# Mutating a helical minibinder against an Oceanospirillales exonuclease domain

The surface covered by the binder combined a proline-containing loop with neighboring helices that carried aromatic and charged side chains. It belonged to an exonuclease domain-containing protein from Oceanospirillales, and the sequence used may represent a single domain.

Target sequence: MSDFWILDIEASGLSPVSYPIEIGLVNAEQEYQTLILPEESWVHWCLKAHELHGLSRQDLFDKGRPADEVAKELNRLLASATVYSDHEDWDSFWISRLFEAVSIEQKFHVAGLNTLLGGNKTSTFVTCFDELSQASSHRAHRALNDARIIHRAAILALNSDE

The binder was an 82-residue protein with three helices.

Starting sequence: MSLYEKLQEEWKAFLKELYKKVKEEKGEEEDEDVDESIYDLVRKATNPRYEGFLSPELREILLEGMKEFFKEVEEIEKKEKQ

Backbone model:
Amino acid sequence: MSDFWILDIEASGLSPVSYPIEIGLVNAEQEYQTLILPEESWVHWCLKAHELHGLSRQDLFDKGRPADEVAKELNRLLASATVYSDHEDWDSFWISRLFEAVSIEQKFHVAGLNTLLGGNKTSTFVTCFDELSQASSHRAHRALNDARIIHRAAILALNSDE
Amino acid sequence: MSLYEKLQEEWKAFLKELYKKVKEEKGEEEDEDVDESIYDLVRKATNPRYEGFLSPELREILLEGMKEFFKEVEEIEKKEKQ
Repeated sequence: MSDFWILDIEASGLSPVSYPIEIGLVNAEQEYQTLILPEESWVHWCLKAHELHGLSRQDLFDKGRPADEVAKELNRLLASATVYSDHEDWDSFWISRLFEAVSIEQKFHVAGLNTLLGGNKTSTFVTCFDELSQASSHRAHRALNDARIIHRAAILALNSDE
Repeated sequence: MSLYEKLQEEWKAFLKELYKKVKEEKGEEEDEDVDESIYDLVRKATNPRYEGFLSPELREILLEGMKEFFKEVEEIEKKEKQ
């Protein structure tokens, strides 16, 4: 089984006007995490999303990195790879918002995790994800921690006897 | 009202209509916190972990709507950069 990247993103909310605020990436050898300093027009903020990820807009201004630096780093890290997401409709959109905001070409591709697992392994993935999530007690860097759990659950599902 | 604010209002209206259809399909009454229920609906409907949360017809309506709204945001942002 070859290795693969898992992408997870926290955002200002679940809306067309939302934007990415935290990126997490995991494969078997590497991890990447960053907060993103909001671009000037990125003003949306959903309180329900805040309750889930625990980040404030002030956290982004205090600790976030410039969006153009993040975009360049993602292209450098991922090159032309395919990365997998369990929310690819939203994650593809939020990645597009990042790259479009800074006018940088996105070189990698975001695909749905289901295209890696196939239909047969989705229930096993969900079971593994739920068990690993219950064992986790850390909430810092939620995008990275979720990506870690998703990556491990995907490995377990792919290795399972379906 | 900015183009983004108008789009956000249209998105909320779209989700409210979808929520009503979900309640009709399930024969359920509206929840006390409708806004939380709508947020949870979108979250679950777009996550493979909750396969079957929406009927295939309603899920398709949601995904097509998302695609249309995403395109509108991209068009607004491209025009503002010209």

All structures and outcomes were computed rather than measured, with each mutation's effect inferred from a prediction of the interface. Every round mutated the best binder so far, called the template.

## Round 1: L to K at position 63 and F to N at position 70

This pair of mutations in the third helix ranked far lower than the starting template. Binder F70 had rested against target P16, W90 and F93, whereas L63 had only grazed target D89. The variant could not be placed reliably, and the effects of the two mutations could not be separated.

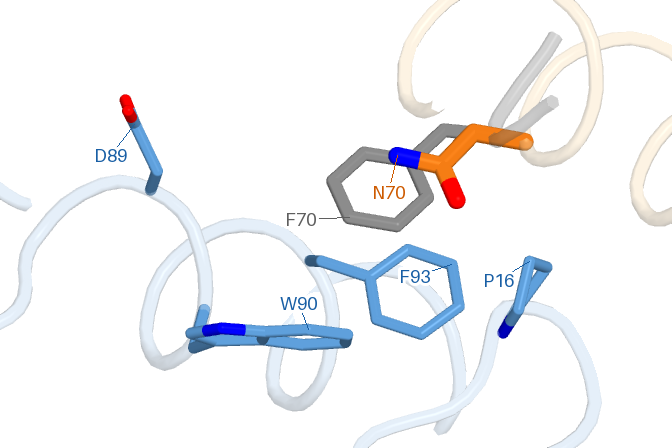
F to N at position 70 is shown with the old side chain in gray, the new one in orange, and target P16, D89, W90 and F93 in blue. Only one of the repeated predictions is pictured each time, with dashes for its possible hydrogen bonds; a bond that most other predictions lack is treated as absent in the text.

## Round 2: F to S at position 70

On its own, F to S at position 70 scored far below the template. Serine scarcely reached target P16 and F93 and missed W90. A small polar group probably could not replace a phenyl ring on this nonpolar patch.

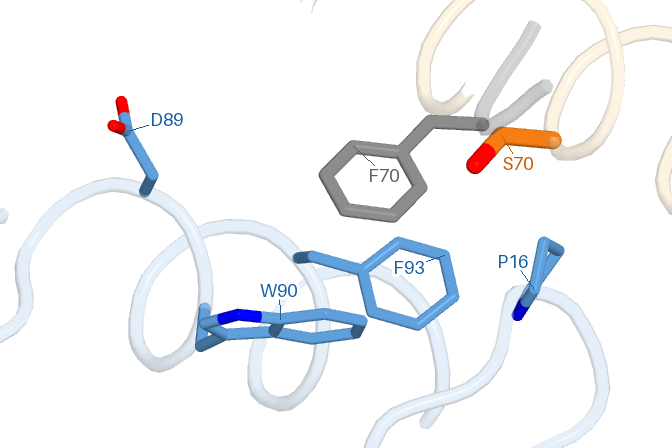
F to S at position 70 is shown with target P16, D89, W90 and F93.

## Round 3: V to D at position 73

The calculation strongly disfavored V to D at position 73. Valine had packed against target P16, while aspartate only brushed target F93. A carboxylate is costly to strip of water, which may have made it unsuitable beside these rings.

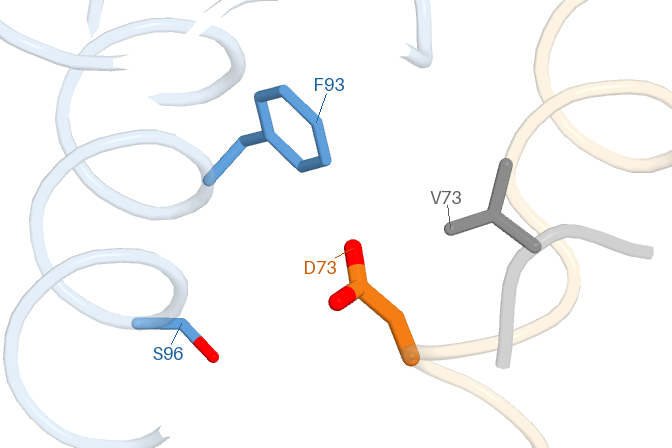
V to D at position 73 appears near target F93 and S96, with the old binder laid onto the new pose.

## Round 4: W to T at position 11 and K to Y at position 78

Together, these mutations gave a much poorer predicted binder. Binder W11 had hydrogen-bonded to the backbone of target L14 and lain against S15, P16 and W90. On the binder's third helix, K78 had formed a salt bridge with target E100. No dependable complex emerged, and either replacement could have been responsible.

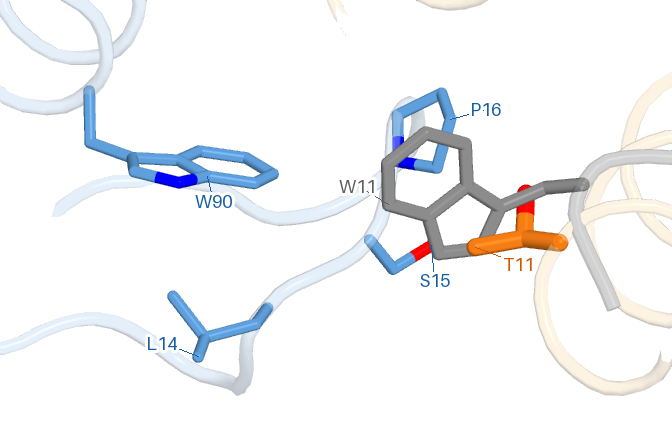
W to T at position 11 is shown with target L14, S15, P16 and W90.

## Round 5: W to L at position 11

W to L at position 11, in the first helix, ranked far lower than the template. The binder's placement was again uncertain. Hydrophobicity alone seemed insufficient, since leucine lacks both the broad face and the hydrogen-bond donor of an indole.

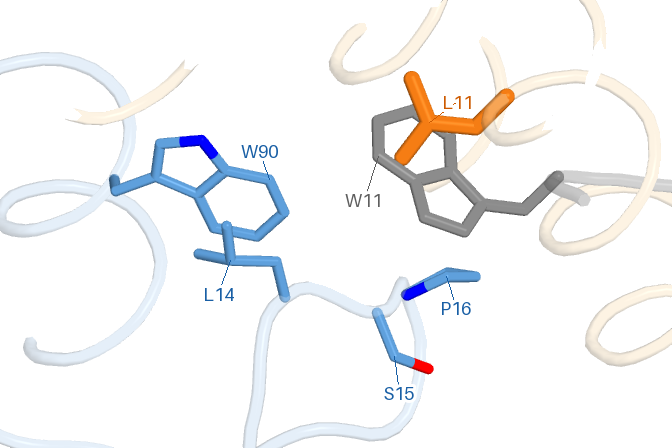
W to L at position 11 is shown with target L14, S15, P16 and W90.

## Round 6: K to E at position 71

K to E at position 71 scored above the starting design and became the template. Neither side chain made steady contact with the target. Elsewhere, binder Y39 gained contact with target A49, and binder V73 left target P16. These shifts did not clearly explain the benefit of reversing the charge.

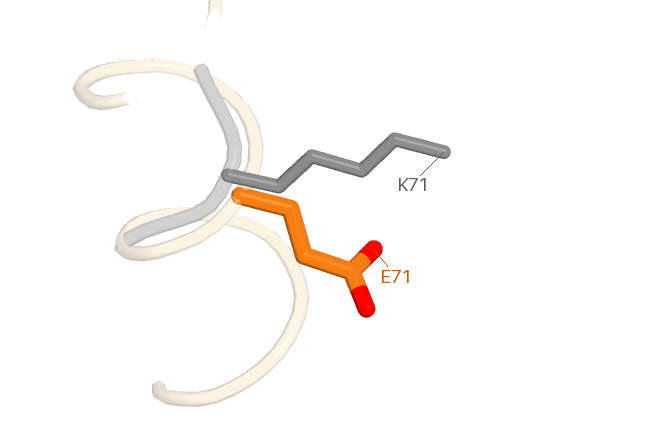
K to E at position 71 is shown with no target residue close enough to draw.

## Round 7: V to L at position 73

With V to L at position 73, the design was predicted to bind far worse. In the new template, valine lay against target F93 and R97, and leucine kept both partners. The contacts therefore offered no explanation, although the larger side chain may have fitted less comfortably.

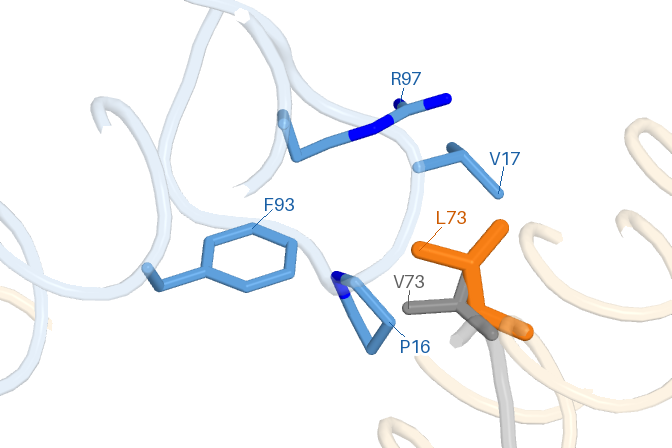
V to L at position 73 is shown with target P16, V17, F93 and R97.

## Round 8: R to Y at position 43 and N to S at position 47

The calculation favored this pair, and both mutations entered the template. In the second helix, binder R43 had touched target L14. Tyrosine kept that contact, packed against target H87 and hydrogen-bonded to it through the binder backbone. In the following loop, binder N47 had only skimmed target D86 and H87, whereas serine settled against H87. Closer engagement of this histidine plausibly helped, though neither mutation was tested alone.

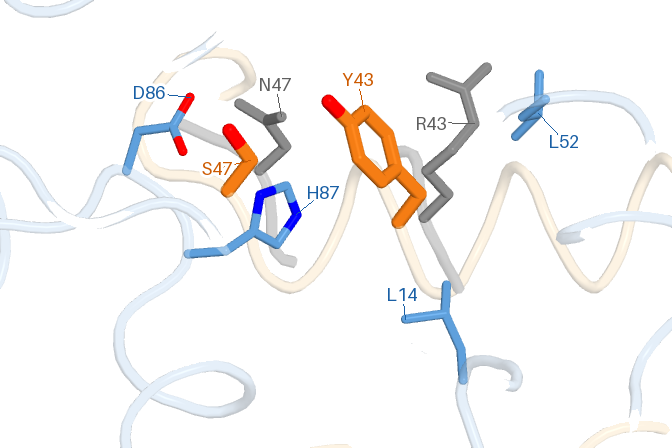
R to Y at position 43 and N to S at position 47 are shown with target L14, L52, D86 and H87.

## Round 9: T to F at position 46

T to F at position 46 ranked lower than the template. This second-helix threonine had both touched and hydrogen-bonded to target W90. Phenylalanine reached target D89 and W90 but could not form that bond. Target H87 also lost its hydrogen bond with binder Y43 and its packing with binder S47, suggesting that the ring displaced its neighbors.

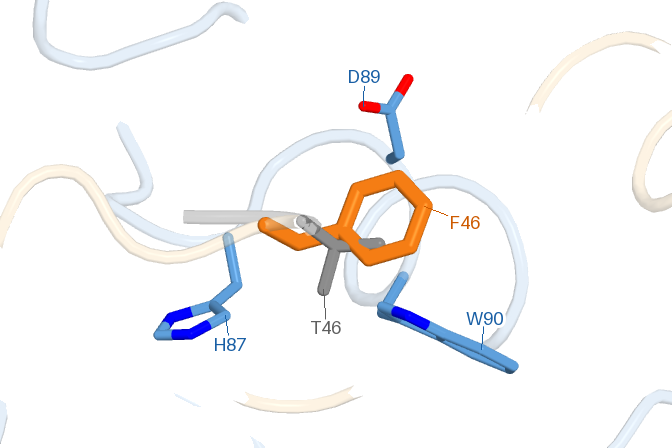
T to F at position 46 is shown with target H87, D89 and W90.

## Round 10: S to E at position 47

A much poorer predicted binder resulted from S to E at position 47. Serine had sat against target H87, but the variant had no reliable placement. The longer, acidic side chain may have been crowded there or repelled by target D86.

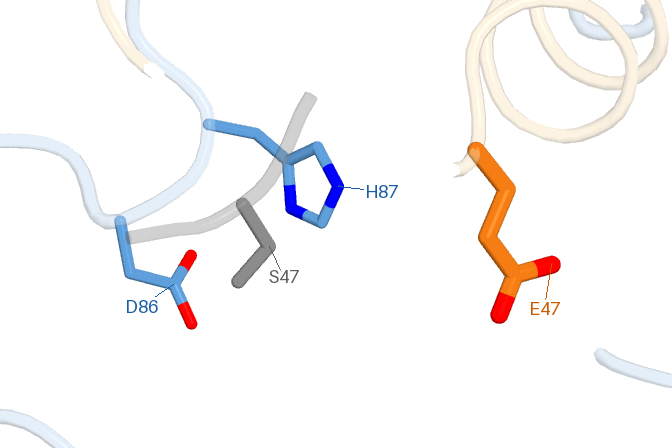
S to E at position 47 appears near target D86 and H87, with the variant laid onto the earlier design's pose.

## Round 11: F to V at position 70

F to V at position 70 scored below the template. Valine retained target P16 and F93 but lost W90, which also parted from binder W11. A smaller hydrophobic residue apparently did only part of the ring's work.

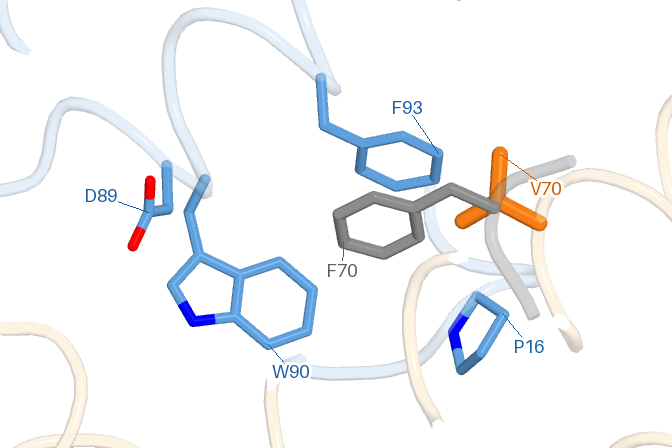
F to V at position 70 is shown with target P16, D89, W90 and F93.

## Round 12: T to Q at position 46 and K to L at position 81

These mutations were strongly disfavored by the calculation. Glutamine lost threonine's hydrogen bond to target W90 and made only glancing contacts. Near the binder's C terminus, K81 had hydrogen-bonded to target S103 and the backbones of E100 and A101, while leucine found no steady partner. Either loss could have contributed.

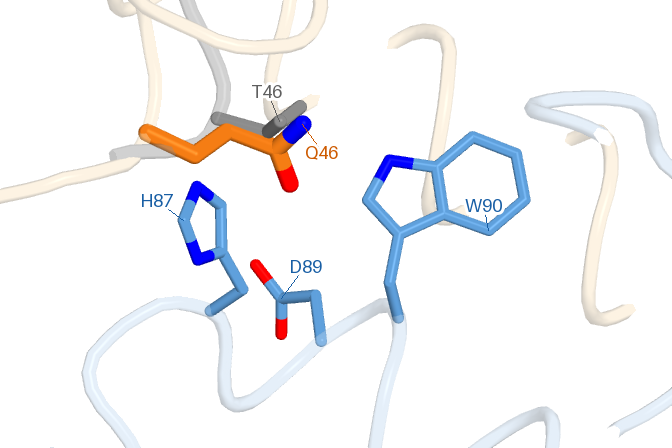
T to Q at position 46 is shown with target H87, D89 and W90.

## Round 13: Y to I at position 4 and V to M at position 42

This variant was predicted to bind far worse than the template. Isoleucine kept tyrosine's contact with target V17 but lost S41, while methionine, like valine, met target L14 and W90. Binder V73 and K81 also lost packing, hinting at a wider shift that could not be assigned to either mutation.

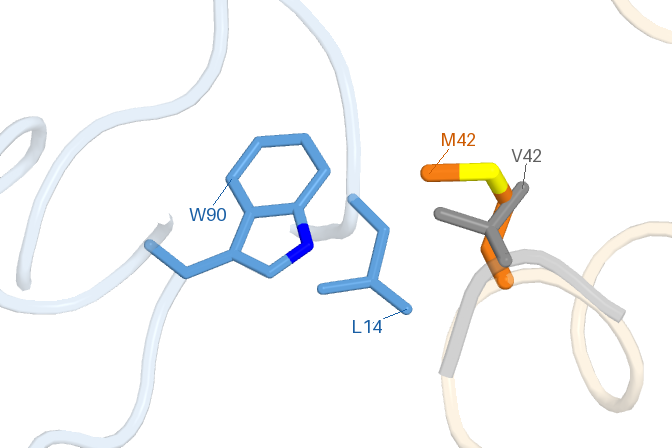
V to M at position 42 is shown with target L14 and W90.

## Round 14: K to Q at position 81

K to Q at position 81 ranked about level with the template and was not carried forward. Of lysine's contacts, glutamine preserved only the hydrogen bond to the backbone of target E100. The positive charge and the other contacts thus seemed dispensable.

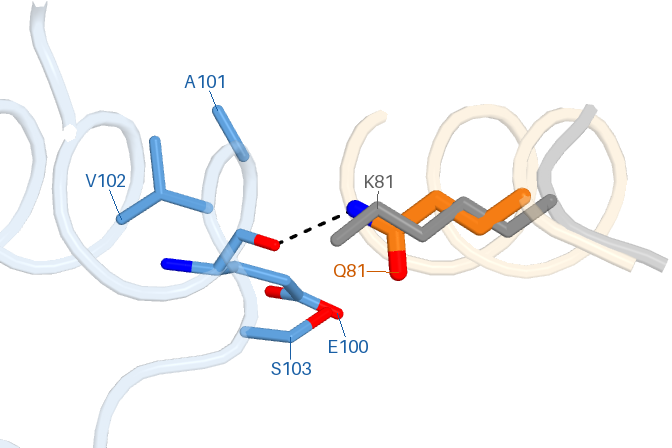
K to Q at position 81 is shown with target E100, A101, V102 and S103.

## Round 15: W to D at position 11 and P to Y at position 48

The pair scored far below the template. In the binder's loop, proline had touched target D86, and tyrosine reached further, to residues including L113, T122 and F125. Aspartate, however, kept none of tryptophan's contacts. Given round 5, losing the indole probably outweighed anything the tyrosine added.

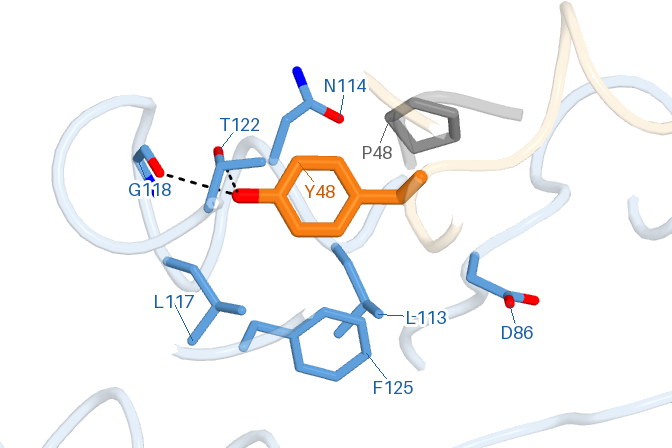
P to Y at position 48 is shown with target D86, L113, N114, L117, G118, T122 and F125.

## Round 16: S to D at position 47 and F to A at position 70

This combination ranked far lower than the template. Aspartate kept serine's packing against target H87 and added a hydrogen bond, but alanine hardly reached target P16 and F93. As in round 11, target W90 lost contact with binder positions 11 and 70. The missing ring was a likely cause, although aspartate's effect was not isolated.

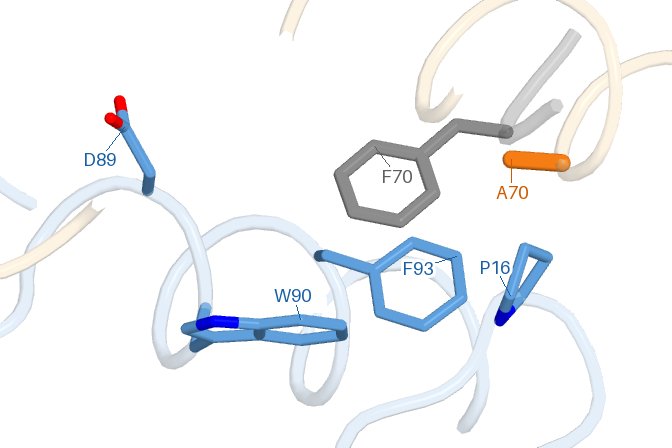
F to A at position 70 is shown with target P16, D89, W90 and F93.

## Round 17: Q to D at position 8 and E to V at position 77

These mutations produced a better predicted binder, and both were kept. Like glutamine, aspartate in the first helix hydrogen-bonded to target S15 and touched V17. Binder position 77 exchanged a salt bridge with target R97 for packing against E100. Removing a negative charge near that glutamate may have helped, but the gain belonged to the pair.

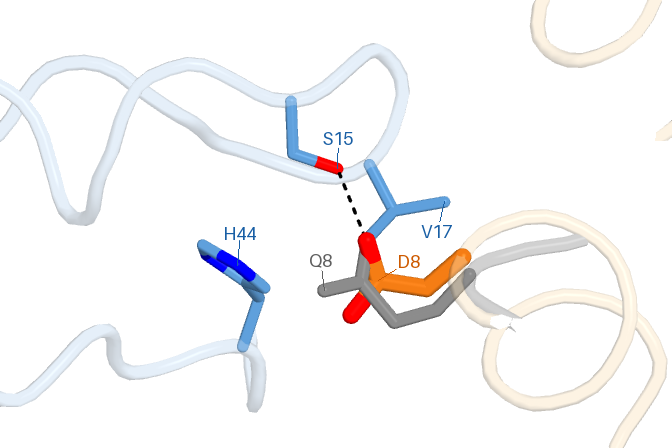
Q to D at position 8 is shown with target S15, V17 and H44.

## The final design and what the target favors

The round 17 design was the best overall, ranking far higher than the start with a confidently predicted interface. It carried Q to D at position 8, R to Y at position 43, N to S at position 47, K to E at position 71 and E to V at position 77.

Final sequence: MSLYEKLDEEWKAFLKELYKKVKEEKGEEEDEDVDESIYDLVYKATSPRYEGFLSPELREILLEGMKEFFEEVEEIVKKEKQ

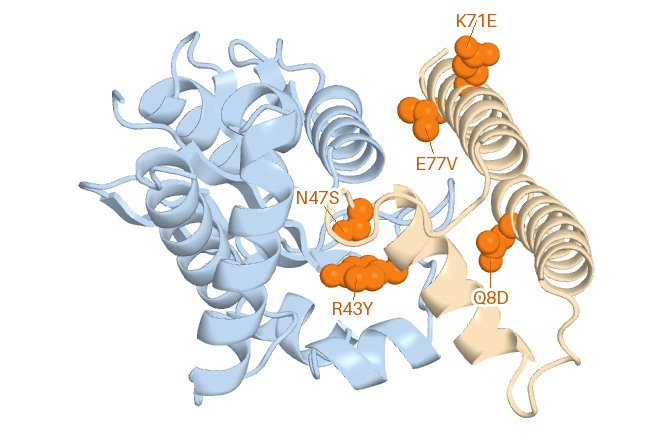
The final complex shows the target in pale blue and the binder in pale orange, with side chains that differ from the start as orange spheres.

The predictions favored large aromatics, binder W11 and F70, against target P16 and W90. Around these, they preferred compact binder residues: valine at 73, a hydrogen-bonding threonine at 46, and serine at 47, which accompanied Y43 against target H87. They also favored binder E71 and the pairing of D8 with V77, while position 81 accepted lysine or glutamine.

The changes to avoid, by the same calculations, were shrinking either aromatic anchor, putting leucine or aspartate at 73, adding bulk at 46, placing glutamate at 47, and combining isoleucine at 4 with methionine at 42. New contacts elsewhere never made up for a lost anchor.